Student: The target is flagellar assembly factor FliW: MMKINTKHFGEVEIDEERIVEFEQGIFGFEDSKRFVMLYEDEDSKNGLCWMQSVDDEGLSLPVINPMFWFPDYSPEVADEQIARIGALKEEDLNLFSVVVITDNLESMTTNLKAPIVINILTKKGMQVIVANEEYQIKHNLYEQMKLMKAGE

The starting minibinder is: MKLIYKIRDANGEVYDVDVDVTEEGDGIIIVELRAPDKFRLTARMVLDKKGYITDFTIELERFKPLSKDELASIFNIVLRAFRKFLKSR

Backbone model:
Amino acid sequence: MMKINTKHFGEVEIDEERIVEFEQGIFGFEDSKRFVMLYEDEDSKNGLCWMQSVDDEGLSLPVINPMFWFPDYSPEVADEQIARIGALKEEDLNLFSVVVITDNLESMTTNLKAPIVINILTKKGMQVIVANEEYQIKHNLYEQMKLMKAGE
Amino acid sequence: MKLIYKIRDANGEVYDVDVDVTEEGDGIIIVELRAPDKFRLTARMVLDKKGYITDFTIELERFKPLSKDELASIFNIVLRAFRKFLKSR
Repeated sequence: MMKINTKHFGEVEIDEERIVEFEQGIFGFEDSKRFVMLYEDEDSKNGLCWMQSVDDEGLSLPVINPMFWFPDYSPEVADEQIARIGALKEEDLNLFSVVVITDNLESMTTNLKAPIVINILTKKGMQVIVANEEYQIKHNLYEQMKLMKAGE
Repeated sequence: MKLIYKIRDANGEVYDVDVDVTEEGDGIIIVELRAPDKFRLTARMVLDKKGYITDFTIELERFKPLSKDELASIFNIVLRAFRKFLKSR
């Protein structure tokens, strides 16, 4: 267990085994290599969670699980791209999509074109650009909620 | 239903958010958030008989500027309050 400082949650204690290494960082933050996923409570799996830099307390990205919010999400990523994190099977991967919070909460979007991919076995992650033409950098979350069943 | 959540502002100071969740008629759920001198929010969600969301609106009145982190927490509180209310029905 180690303690880290975060802007969003203050000081938190994390298990080092939960740290995910991003060898090339993420787009826009290429120098940030170590992240942990944080949740506001145990019931937050279906909401926003936070991809928190271990080394930069001010870098905390709101993300969602795109498979939950968009059940038909089927990103096409070249095998040679994801081989860098050791993944050979989809079942070893967790996907996250960055959320853009705007002043108008009805305008919040998530980036389905460039998901964050984490290999749960190797604890390595990367951000990739998918080949699918239907996925964009701005998909409205508020409108997507109207396609979902309540309580999920 | 009444709940209290906490939000951290841009200066690192924590404040309380009072939450009221009520059901107006069959399938209309109202979530109201109040943080004195910070903001007030009303979220209205309409469910059909199968439990699907048919309408969802948010009206946010801010009394002071809110950070992006605060807005994210506010959105999560709406979702957490709604989910908790549905589990208690």

Tutor: Every structure and outcome here is a computational prediction, not an assay result.

Student: After binder substitutions Gly51 to Ile and Asn76 to Leu, how well does it bind?

Tutor: Probably far less well, so the starting design remains the parent sequence. Gly51, in a loop, makes a backbone hydrogen bond with target Ala150, while helical Asn76 bonds to target Glu40 and the Leu48 backbone. Leucine's side chain cannot hydrogen-bond, which may matter, but no reliable bound structure emerges to show it.

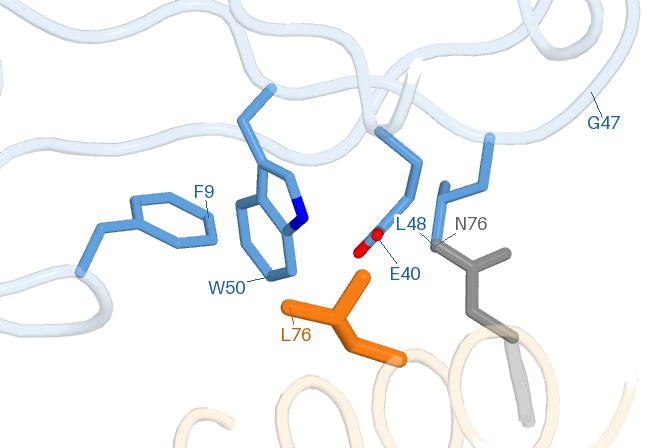
Asn76 to Leu, with the old side chain gray, the new one orange, and target residues including Glu40 and Leu48 blue. Each close-up shows one of several predicted models, with close polar atoms joined by dashes; the text follows the consensus of the predictions, so the two can differ.

Student: Would Phe75 to His and Arg83 to Glu hurt binding?

Tutor: Yes, they're predicted to hurt badly. On the binder's helix, Phe75 nestles against target Leu48, Trp69, Met108 and Met145, and Arg83 bonds to the target's Asp43 backbone. The variant's placement is uncertain, but polar histidine may suit that greasy pocket poorly, and glutamate may repel Asp43.

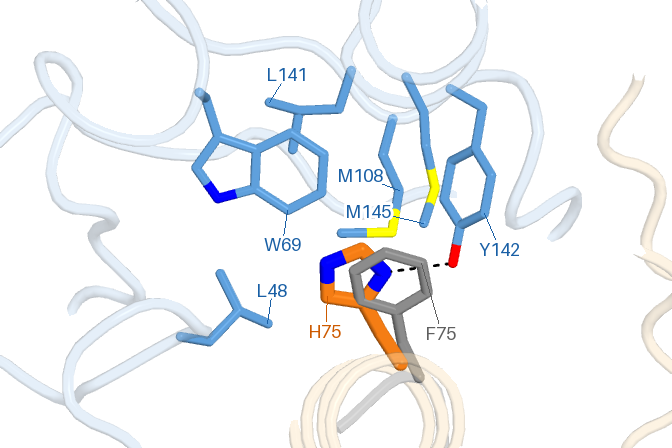
Phe75 to His among target Leu48, Trp69, Met108 and Met145.

Student: If the parent sequence acquires Arg62 to Lys and Arg83 to Met, which way does binding move?

Tutor: Downward, most likely. Lysine keeps strand position 62's hydrogen bond to the target's Asp103 backbone. Methionine trades the Asp43 bond for contact with target Phe68, making position 83 the likelier cause.

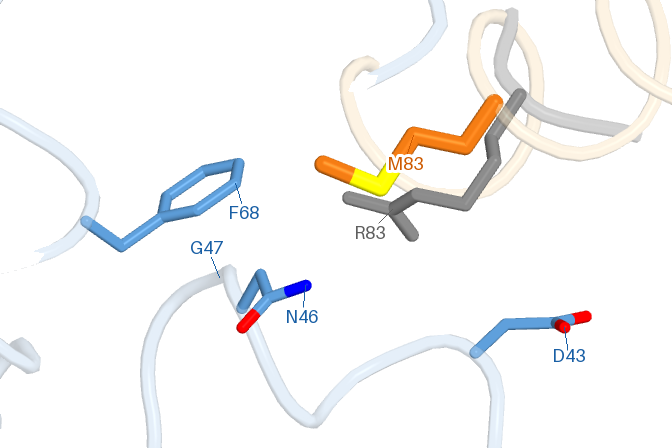
Arg83 to Met near target Asp43, Asn46 and Phe68.

Student: Suppose Phe75 to Leu and Lys87 to Tyr were present. Would this be a poorer binder?

Tutor: Yes, a poorer one is expected. Leucine may underfill the pocket, and tyrosine cannot reproduce helical Lys87's salt bridge with target Asp43. Without a dependable model of this complex, both remain inferences.

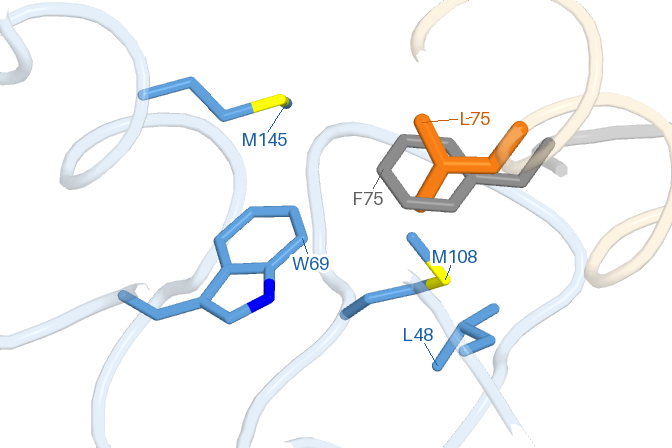
Phe75 to Leu among target Leu48, Trp69, Met108 and Met145.

Student: Do Phe56 to Asp and Asn76 to Ile make the binder less effective?

Tutor: Yes, less effective, by prediction. Strand residue Phe56 lies against target Tyr142 and Met145. Aspartate keeps Tyr142 and forms a salt bridge with target Lys146, but loses Met145 and approaches the similarly charged Glu106. Ile76 replaces hydrogen bonds with nonpolar contacts. The binder also shifts, losing backbone bonds to target Met148 and Ala150.

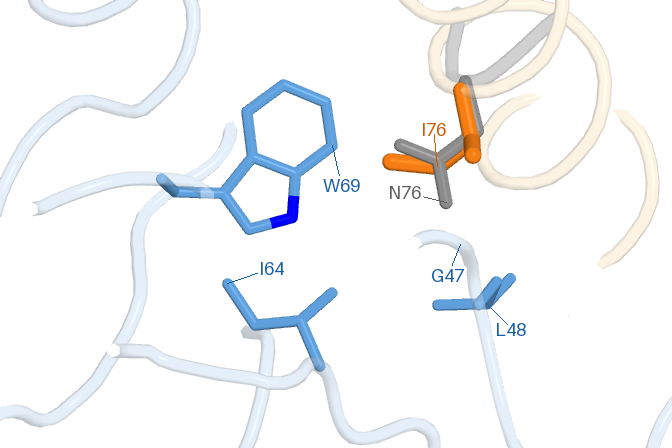
Asn76 to Ile near target Gly47, Leu48 and Trp69, with the old binder overlaid on the new pose.

Student: After Ile58 to Leu and Lys68 to His, how well does it bind?

Tutor: Probably better, and this becomes the parent sequence. On its strand, Leu58 keeps contact with target Leu105 and Tyr142 and adds a backbone hydrogen bond to Tyr142. On the helix, Lys68 only rests against target Ile101, whereas histidine also touches Thr102 and bonds to Asp103 and the Ile101 backbone. Binder Asp69 gains a salt bridge with target Lys7, too. These added bonds plausibly help, though neither substitution is isolated.

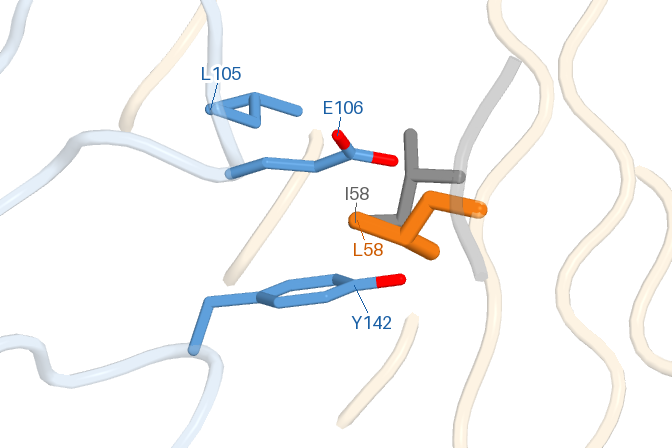
Ile58 to Leu beside target Leu105, Glu106 and Tyr142.

Student: Would Tyr52 to Gln and Asp55 to Glu hurt how it sticks?

Tutor: Yes, they're predicted to hurt. Loop residue Tyr52 leans on target Met148 and Lys149, which glutamine only grazes, and strand position 55 loses its faint contact with target Lys146. The aromatic ring may offer the better packing surface.

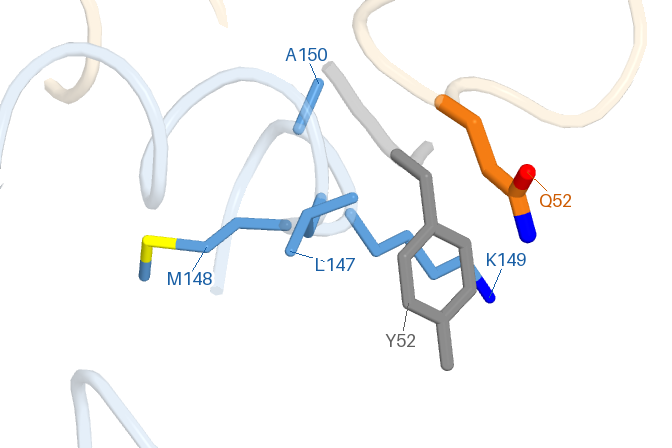
Tyr52 to Gln beside target Met148, Lys149 and Ala150.

Student: If the parent sequence takes on Gly51 to Asn and Asp55 to Tyr, where does binding go?

Tutor: Sharply downward, most likely. Asn51 keeps the backbone bond to target Ala150, and Tyr55 finds no lasting partner. Elsewhere, binder Leu58 loses its hydrogen bond, and binder Arg80 its packing against target Asp43 and Ser44. The local contacts don't explain so large a drop.

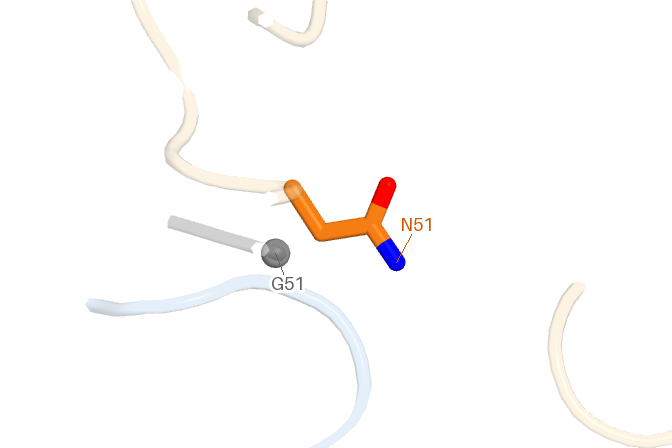
Gly51 to Asn, with no target residue close enough to draw.

Student: Suppose a trial introduces Met45 to Phe and Lys87 to Arg. Is the binder poorer?

Tutor: No, it's predicted to be better, and both join the parent sequence. Strand residue Met45 has no stable target contact, while phenylalanine brushes target Met145, which binder Phe75 also regains. Arg87 preserves the salt bridge to target Asp43. Snugger packing around Met145 may contribute.

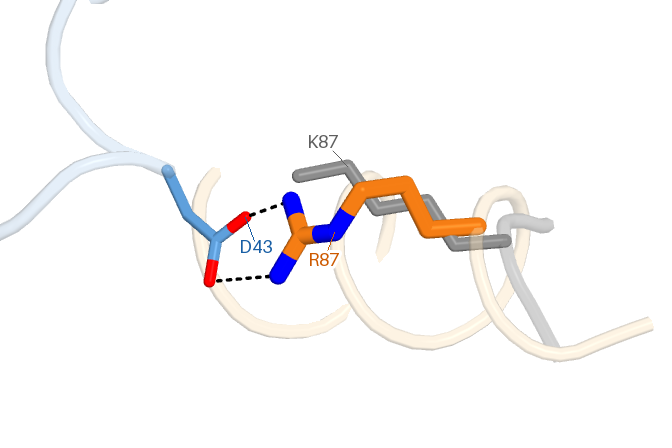
Lys87 to Arg beside target Asp43.

Student: Do Tyr52 to Gln and Phe75 to Val render it less effective?

Tutor: Yes, far less effective in the predictions. Gln52 exchanges tyrosine's packing for a bond to the target's Leu147 backbone. Val75 reaches target Leu105 but loses Trp69 and Met145, suggesting it is too small to span the pocket.

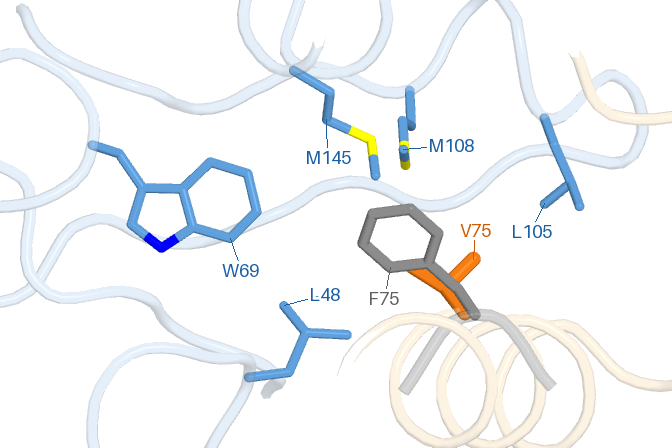
Phe75 to Val among target Leu48, Trp69, Leu105, Met108 and Met145.

Student: After Leu47 to Phe and Phe75 to Leu, how well does it bind?

Tutor: Probably much less well. Strand residue Leu47 sits against target Ala150, where phenylalanine might crowd, and position 75 again loses its ring. The variant cannot be placed reliably, so its contacts are unknown.

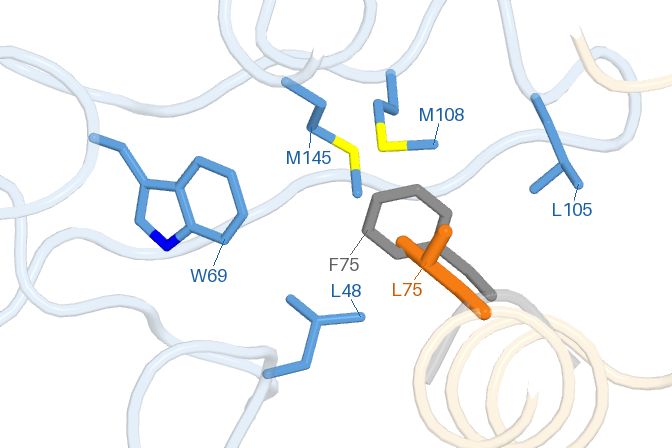
Phe75 to Leu near target Leu48, Trp69, Leu105, Met108 and Met145.

Student: Would His68 to Lys and Arg83 to Met hurt?

Tutor: Yes, binding is expected to weaken. Going back to lysine removes histidine's bonds to target Ile101 and Asp103. Arg83, which in this parent sequence bonds to the target's Asn46 backbone, gives way to methionine resting on target Phe68. Either polar loss could be responsible.

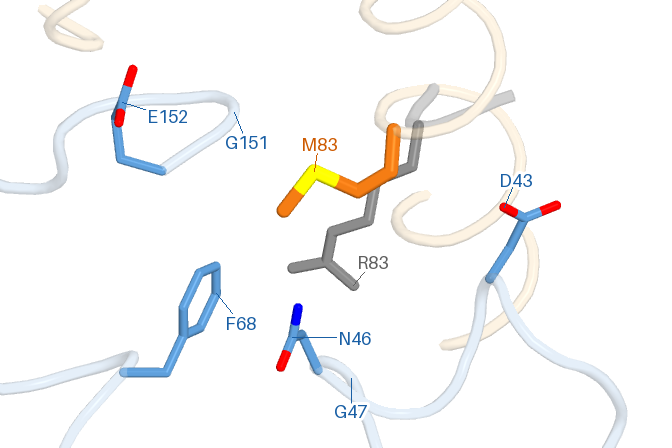
Arg83 to Met near target Asp43, Asn46 and Phe68.

Student: With Asp55 to Asn and Arg83 to Ala, which direction would binding move?

Tutor: Downward, most likely. Asn55 skims target Lys146 just as aspartate does, but alanine loses target Asn46 and gains nothing, which points toward position 83. Binder Tyr52 also slips off target Met148.

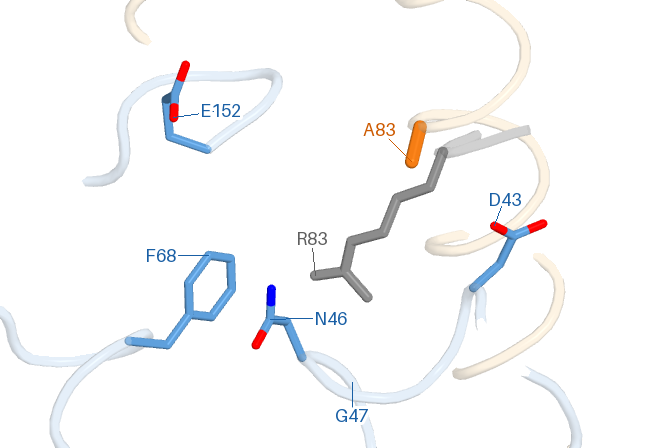
Arg83 to Ala near target Asp43, Asn46 and Phe68.

Student: Suppose Tyr52 to Arg and Arg83 to Met were present. Would binding be poorer?

Tutor: Yes, far poorer, as modelled. Arg52 keeps target Lys149 but loses Met148, and its positive charge may be unwelcome beside that lysine. Met83 gives up the bond to target Asn46 and scarcely reaches Phe68, while binder Leu47 loses target Ala150.

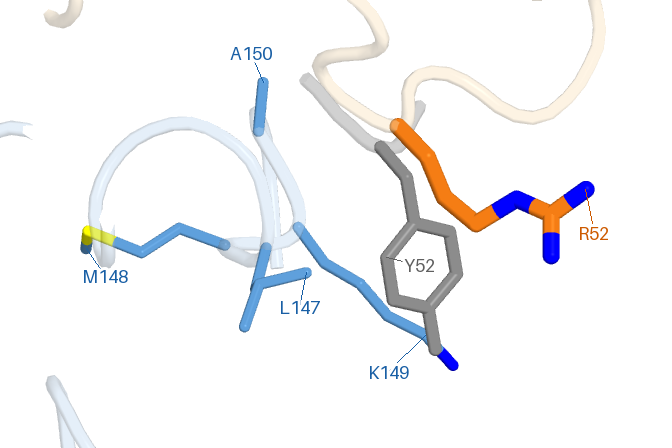
Tyr52 to Arg beside target Met148, Lys149 and Ala150.

Student: Do Val31 to Ile and Phe75 to Trp make it less effective?

Tutor: No, it's predicted to be more effective, and both are kept. Strand position 31 has no steady target contact either way. Tryptophan retains phenylalanine's partners and extends to target Leu141 and Tyr142, while binder Phe45 settles against target Met145. A fuller pocket plausibly outweighs losses elsewhere, including binder Leu58's hydrogen bond and Asp69's salt bridge, though Ile31 could contribute indirectly.

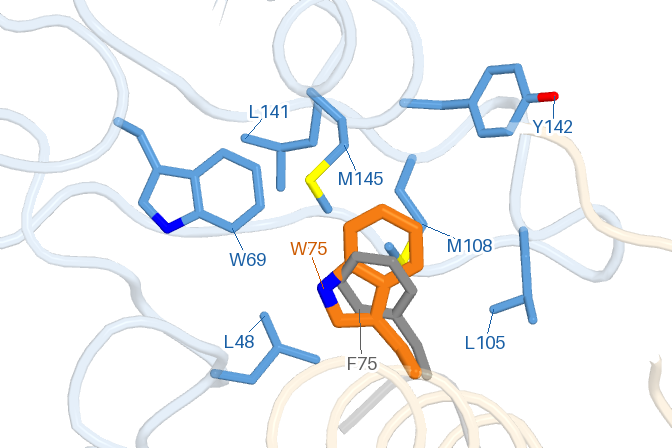
Phe75 to Trp among target Leu48, Trp69, Met108, Leu141, Tyr142 and Met145.

Student: Which design is best overall?

Tutor: The one carrying Ile31, Phe45, Leu58, His68, Trp75 and Arg87, predicted to bind far better than the start: MKLIYKIRDANGEVYDVDVDVTEEGDGIIIIELRAPDKFRLTARFVLDKKGYITDFTLELERFKPLSHDELASIWNIVLRAFRKFLRSR

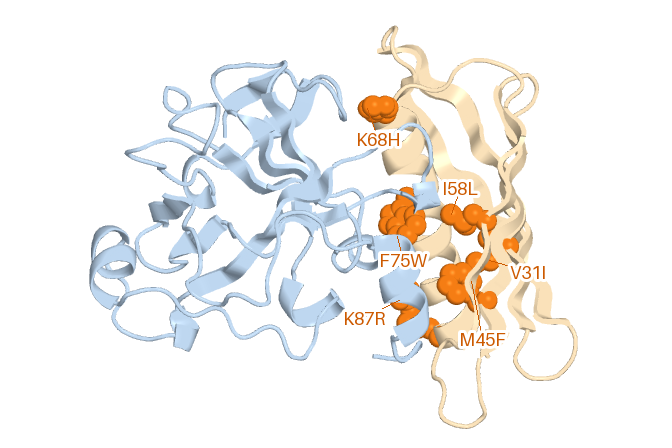
The final complex, with the target pale blue, the binder pale orange, and side chains differing from the start as orange spheres.

Student: What does FliW want from a binder?

Tutor: The predictions favor a large aromatic at binder position 75, filling the pocket by target Trp69 and Met145, with hydrophobic support from binder positions 45, 56 and 58. Around that core, they favor hydrogen bonds from binder His68, Asn76 and Arg83, and a positive charge at 87 facing target Asp43. Binder Gly51 and Tyr52 appear to suit the target's tail.

Designs fare worse with smaller or polar residues at 75, aspartate at 56, nonpolar residues at 76, or replacements for Gly51, Tyr52 or Arg83. Since every trial pairs two substitutions, each individual preference remains an inference.